# Side-chain swaps in a nanobody against a bacterial GFA family protein

A loop tryptophan offers its broad aromatic face at this site on the target, a bacterial GFA family protein. Around it lie hydrophobic side chains, arginines and acidic residues.

Target sequence: MSEERTGSCLCGAVKFRLKGRARAVTHCHCAMCRRWHGHVGAYTNIERGGLEMIESRGLQWYRSSDMARRGFCRECGSSLFWDGDKWDAISVTAGSLDPPTGLSSALQIFTEDKGDYYALDPNIPVRPKTT

Starting nanobody: EVQLVESGGGLVQTGGSLRLSCTASGSILIFFRMGWYRQVPGTQYELVAGINLNDKTKYEDSVKGRFTISRDNAKNTLYLQMNSLKPEDTGMYYCAGIIPFPPLESWGQGTQVTVSS

Folding the sequences together gives this model.
């Protein structure tokens, strides 16, 4: 539970360690996530102070909105982080973590914006929109 | 949808104790932060106690030393132990959880706490 995890981009130009407890994984189906990832975004989340960069030479940030930036590897394109400006937490793509992660998907969010080419997992609760 | 349901409220005399429970319909590990709030009449909710993923806690000054927030992740339940209760603690108590990215809030329906003199 309270464990150390490691992760990386595909090519190794970004490597990191996560310290502390990580949130259960959420699947984000919003239009921005689908365009950014080429499908849904699957994220865990930790306290910001728990992120340690091991290798950052490839790390690049894209300001995706007034409130947040997305971290990715400029060398290989892997998406790694969602970093909200006013949050004491940082979101990390679950797929960038080295197994075993000890994490499970527990919620599907913004399912009102779901793409038309796939079905939702019927065993995972949904939240269609913000309310 | 993860729903939160509070229980454990009631009528208690000054100096007494109550234990509030908030049971989630799914994993509470989806919340970066959970808390207990009580309603300020006519306007807004006041944070009473909060707890984050790493069990770091925060308390409103008027309840420090008397209230303890805790959670049981296996039972998907958040607790508020309320000791040395005072009439000014009377109010509707709500359980809430926050999912960042962007901020999504889940709130319970509330449980009434009434402290008589």

Every structure and outcome here comes from prediction, with no affinity measured. Numbering runs sequentially along each chain rather than following an antibody scheme. Each variant makes a swap in the parent, meaning the best binder so far, and only improvements are carried forward.

## F101Y

What is your best estimate: does F101Y strengthen, weaken or preserve binding?

Prediction: It weakens binding, by this estimate. In CDR3, F101 packs against target C28, C33, Y43 and W82. The tyrosine variant cannot be placed with confidence, but its added hydroxyl may be costly to bury among these largely nonpolar neighbours.

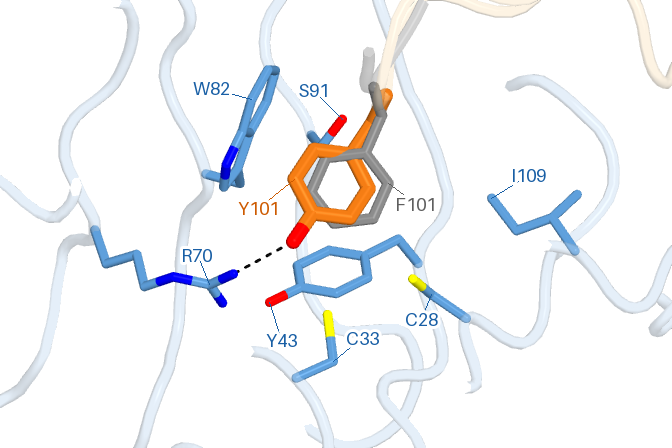
F101Y, with the old side chain gray, the new one orange and target residues blue, including C28, C33, Y43 and W82. Throughout, dashed lines are the polar contacts of just the one model drawn; the text counts only contacts that most of the models share.

## L29I

True or false: with L29I, the nanobody is predicted to bind less well than the parent?

Prediction: True, it binds less well. L29 in CDR1 shares a backbone-to-backbone hydrogen bond with target A24. No reliable pose emerges with isoleucine, whose branch next to the main chain might disturb that pairing.

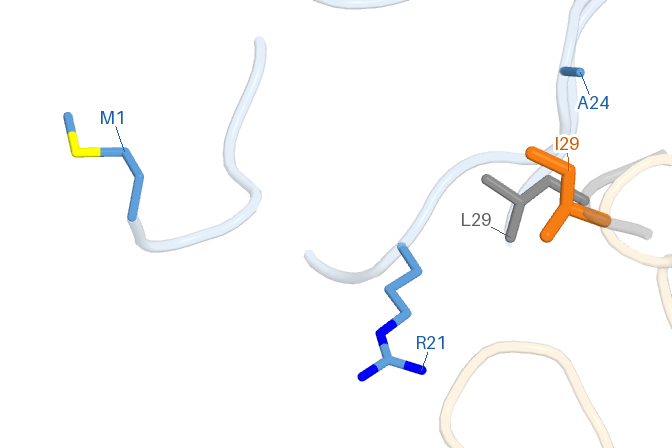
L29I with target M1, R21 and A24.

## L104Q

Would you expect the L104Q variant to bind less or more avidly than the parent?

Prediction: Less avidly. L104 in CDR3 rests against target I109, R127 and T130. The variant's placement is uncertain, though a polar amide is plausibly a poor substitute for leucine against these residues' nonpolar parts.

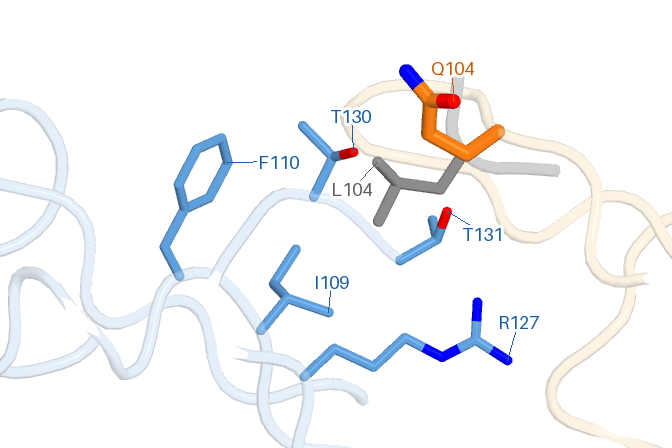
L104Q with target I109, F110, R127 and T130.

## I30F

Might I30F make this a weaker binder in the model?

Prediction: Yes, a weaker binder. I30 in CDR1 only grazes target R23, A24, A106 and L107. Light contact need not mean room for a ring: phenylalanine may crowd the site, although there is no dependable pose to confirm it.

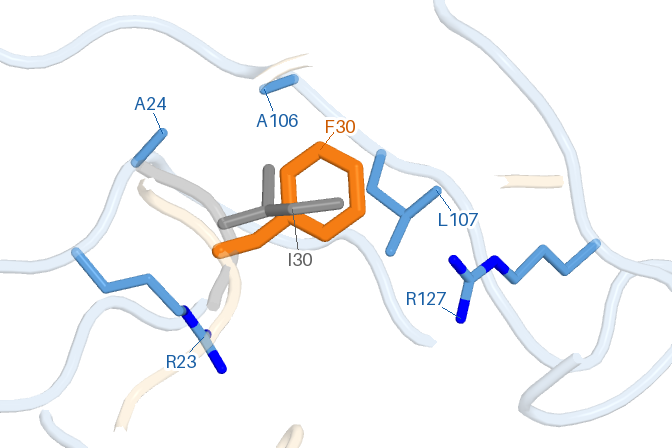
I30F with target R23, A24, A106 and L107.

## P102V

How does P102V affect computed affinity?

Prediction: Affinity decreases. P102 in CDR3 lies against target F110, and valine leaves the binding geometry unresolved. Since valine is also nonpolar, the loss may reflect proline's ring shape or its restraint on the backbone.

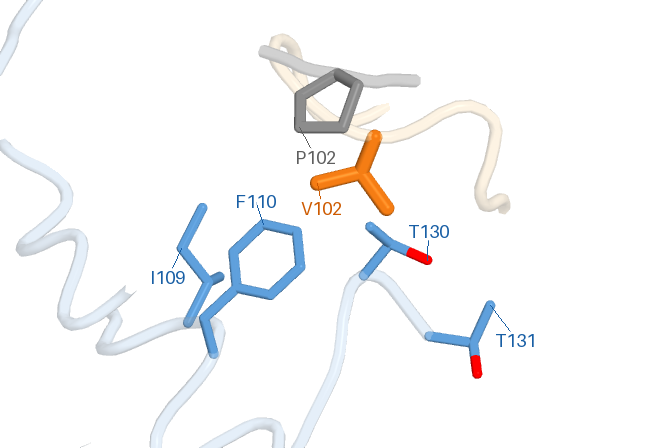
P102V with target I109, F110 and T130.

## N52H

Does N52H give better predicted affinity than the parent has?

Prediction: No, poorer affinity. N52 in CDR2 hydrogen-bonds to target E47. Histidine can also donate a hydrogen bond, but its larger ring may misplace the donor. The variant's model is too uncertain to tell.

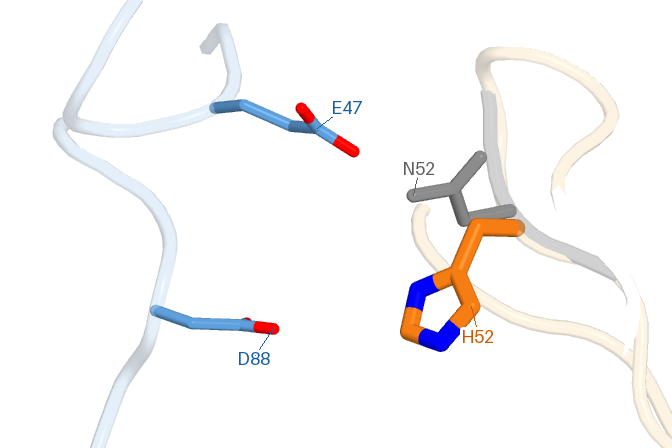
N52H with target E47 and D88.

## L53F

By your estimate, does L53F strengthen, weaken or preserve binding?

Prediction: It weakens binding. L53 in CDR2 leans on target R23 while its backbone hydrogen-bonds to target R21. The variant has no trustworthy pose, but a rigid ring may fit this stretch less well than leucine.

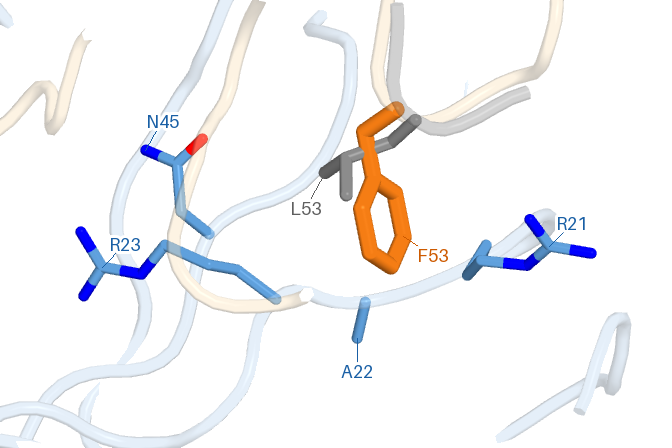
L53F laid onto the parent's pose, with target R21, A22, R23 and N45.

## P100V

True or false: with P100V, modelled binding falls below the parent's?

Prediction: False; it binds better now. P100 in CDR3 packs against target W87. Valine keeps that contact, reaches target A89 and makes backbone hydrogen bonds to target R23 and N45. Replacing proline frees a backbone NH and relaxes the loop, which may allow the closer fit.

Elsewhere, binder I30 settles onto target A24 and T26, while binder R33 loses its salt bridge to target D88. The P100V variant becomes the parent.

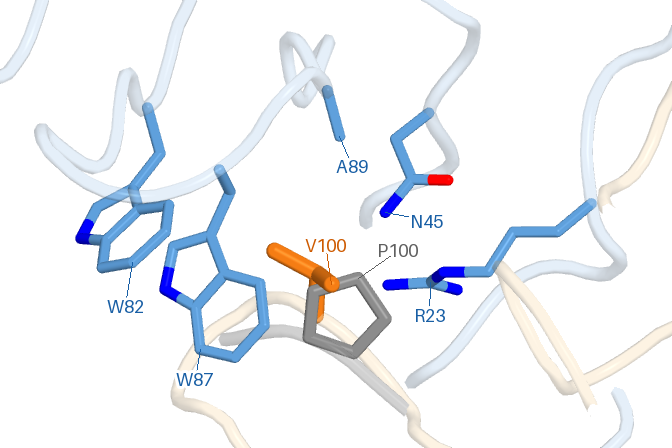
P100V with target R23, N45, W87 and A89.

## I30E

Is the I30E variant expected to bind less or more avidly than the parent?

Prediction: Far less avidly. Binder I30 now sits against target A24, T26 and L107. Glutamate would probably bury a charge without a partner in this mostly nonpolar patch, though its contacts cannot be assigned reliably.

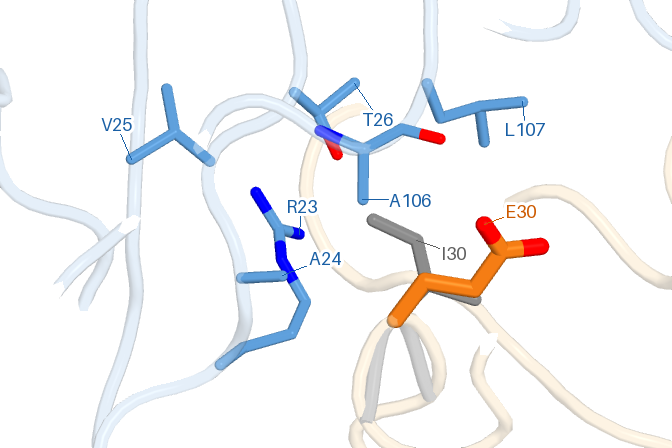
I30E with target A24, T26, A106 and L107.

## N54G

Could you tell me whether N54G makes a weaker predicted binder?

Prediction: Not weaker, just about equivalent. N54 in CDR2 hydrogen-bonds to target E47 and the backbone of target R21, whereas glycine merely brushes R21. Binder I30 also loses packing with target A24 and T26, as does binder K56 with target E47.

Gains may offset these losses: binder F32 meets target I46, and the backbone of binder I99 bonds to target R23 and N45. The parent keeps N54.

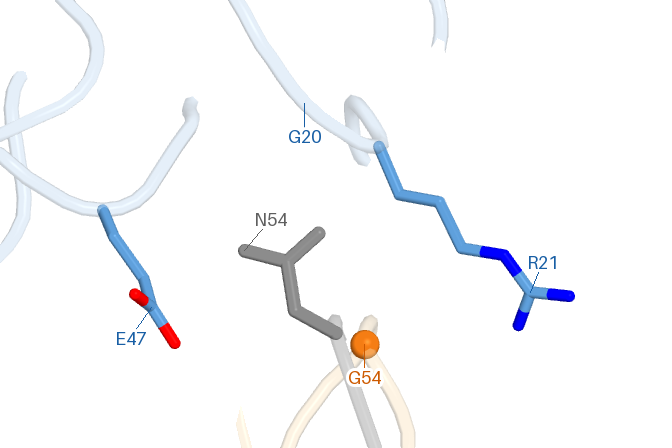
N54G with target G20, R21 and E47.

## L53E

What effect does L53E have on modelled affinity?

Prediction: Affinity decreases sharply. Binder L53 packs along target R21 and R23, with a backbone hydrogen bond to R21. An acid looks attractive beside arginines, yet no convincing complex emerges. Leucine's value may lie in covering their hydrocarbon stems.

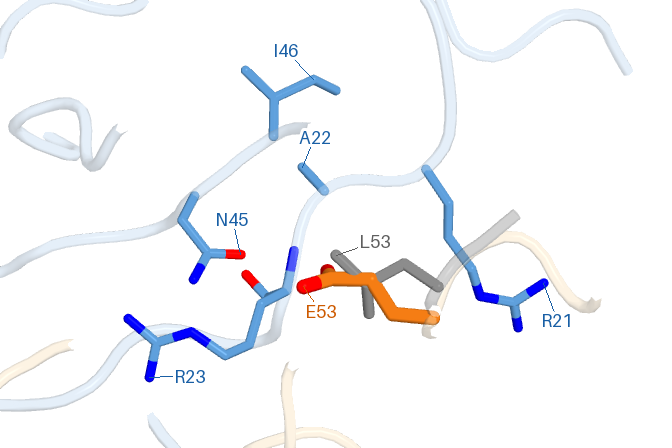
L53E with target R21, A22 and R23.

## V100R

Does V100R improve on the parent's computed affinity?

Prediction: No, affinity is much poorer. Binder V100 fits against target W87 and A89, its backbone bonding to target R23 and N45. The variant cannot be positioned reliably; arginine is probably too long and polar for this spot, even with target D88 nearby.

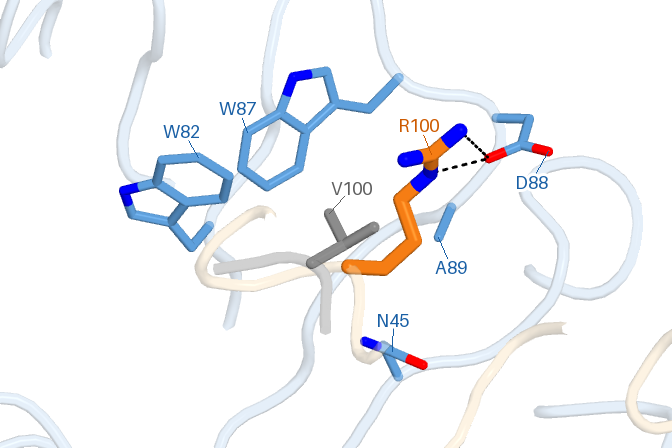
V100R with target N45, W87, D88 and A89.

## N52Y

Would you estimate that N52Y strengthens, weakens or preserves binding?

Prediction: Weakens, by this estimate. Tyrosine gives up the hydrogen bond from binder N52 to target E47 and finds no lasting contact. Binder K56 loses its packing and salt bridge with that glutamate, and binder N54 loses its bond to the target R21 backbone. The bulky ring seems to unsettle its CDR2 neighbours.

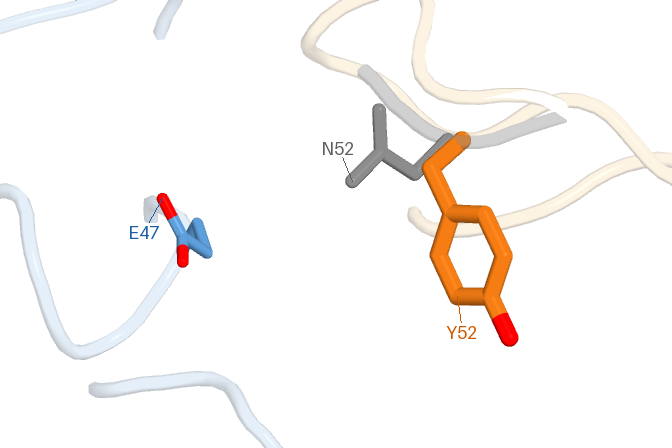
N52Y with target E47.

## P103K

True or false: with P103K, the nanobody is expected to bind less well than the parent?

Prediction: False; it binds far better now. P103 in CDR3 contacts target M67 and W87, whereas lysine lies against target T130. In CDR1, F32 gains packing with target N45, I46 and W87. Meanwhile, binder V100 loses its backbone bond to target N45, and binder F101 leaves target C28 and C33.

The lysine shows no salt bridge, so the gain may come from CDR3 rearranging without proline and letting F32 sit closer. The parent now carries P100V+P103K.

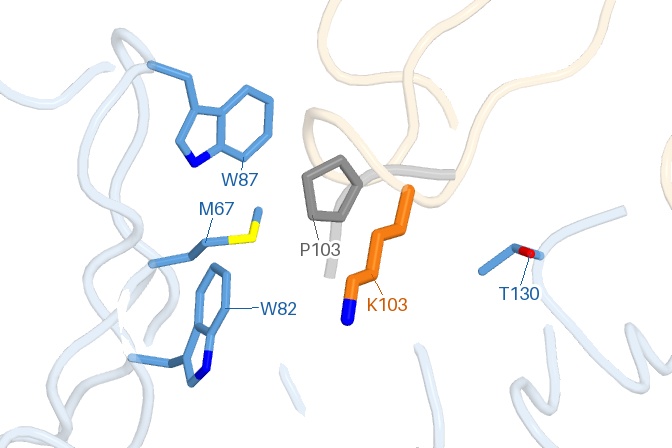
P103K with target M67, W87 and T130.

## R33G

Should the R33G variant bind less or more avidly than the parent in the model?

Prediction: Less avidly. In this parent, R33 in CDR1 again forms a salt bridge with target D88. Glycine makes no stable contact, and losing the charge pair is the simplest explanation.

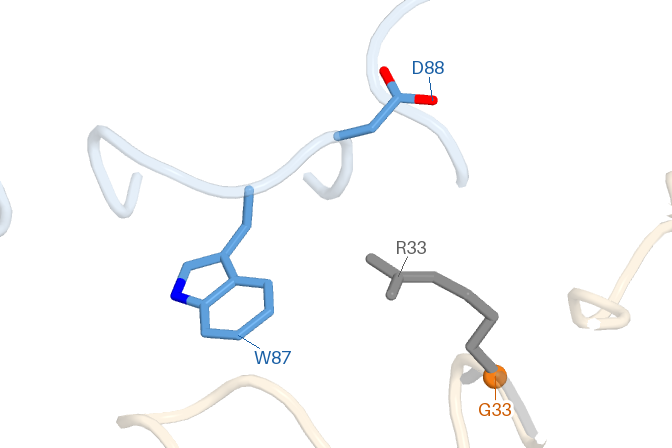
R33G with target W87 and D88.

## K56P

Would you expect K56P to make this a weaker binder?

Prediction: Yes, a weaker binder. K56 in CDR2 packs against target E47 and forms a salt bridge with it, while proline hardly reaches it. Binder N52 and N54 also lose their hydrogen bonds to that glutamate, suggesting that proline distorts the loop as well as removing a charge.

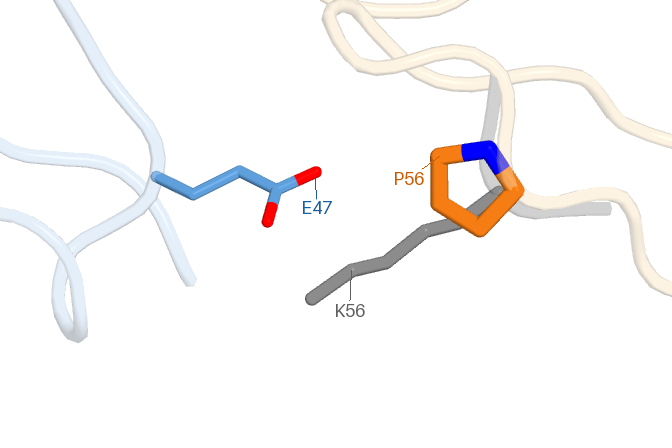
K56P with target E47.

## L29D

How would you evaluate the effect of L29D on predicted affinity?

Prediction: No discernible effect. Aspartate retains the backbone pairing with target A24, although binder I30 loses packing with target A106, and binder I98 with target W87. Main-chain geometry may matter more here than hydrophobicity, which would fit the setback with β-branched isoleucine in an earlier parent. The parent keeps L29.

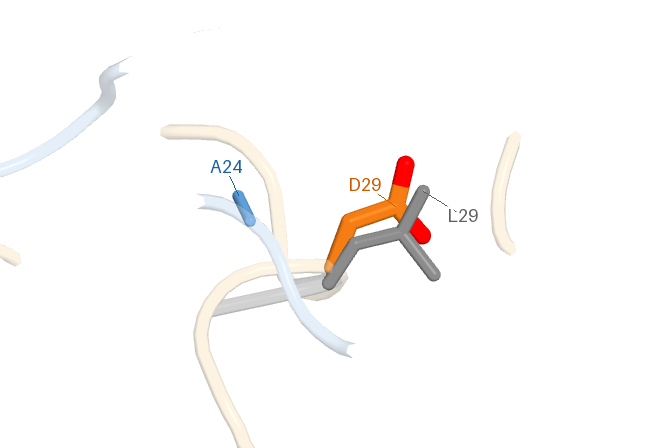
L29D with target A24.

## L53F on P100V+P103K

Does L53F give better predicted affinity than this parent has?

Prediction: No, far poorer affinity. Like leucine, phenylalanine contacts target R21, A22 and R23 and makes the backbone bond to R21. However, binder F32 loses packing with target D88, and binder K56 with target E47. The ring may nudge nearby residues out of place, but the contacts do not explain so large a drop.

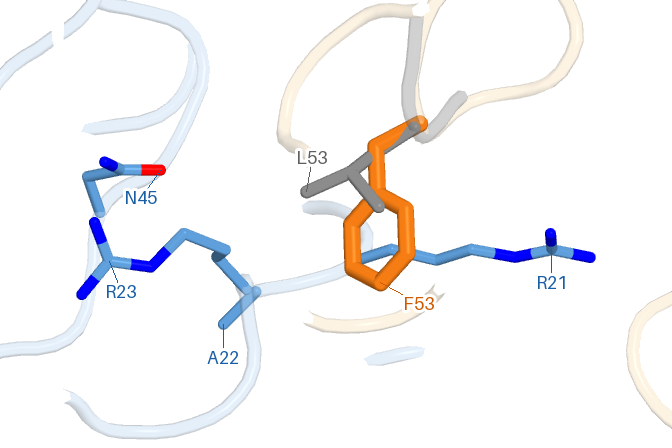
L53F with target R21, A22, R23 and N45.

## What the target wants from a binder

The best design carries P100V+P103K. It is predicted to bind far better than the starting nanobody, with moderate confidence in its modelled interface.

Final sequence: EVQLVESGGGLVQTGGSLRLSCTASGSILIFFRMGWYRQVPGTQYELVAGINLNDKTKYEDSVKGRFTISRDNAKNTLYLQMNSLKPEDTGMYYCAGIIVFPKLESWGQGTQVTVSS

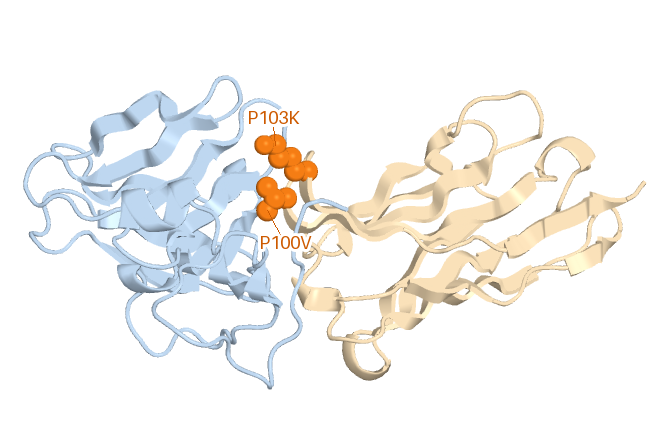
The final complex, with the target pale blue, the binder pale orange and the P100V+P103K side chains as orange spheres.

In CDR3, the predictions favor compact, nonpolar valine at 100 and lysine at 103, which end up against target W82 and T130 respectively. Binder I98 and F101 cover target W87, L104 meets target I109, F110 and R127, and the I99 backbone bonds to target R23 and N45.

In CDR1, they favor aliphatic I30 on the patch around target A24 and L107, and positive R33 opposite target D88. Binder F32 packs broadly, though no swap tests it. In CDR2, they favor leucine at 53 along the target's arginines, with a small amide at 52 and lysine at 56 holding target E47. Aspartate at binder position 29 and glycine at 54 are each tolerated without gain.

The predictions argue against rings at binder positions 30, 52 and 53, acids at 30 and 53, arginine at 100, and added polarity at 101 and 104. They also disfavor isoleucine at 29, glycine at 33 and proline at 56. Existing prolines need judging individually: valine improves predicted binding at 100 but weakens it at 102.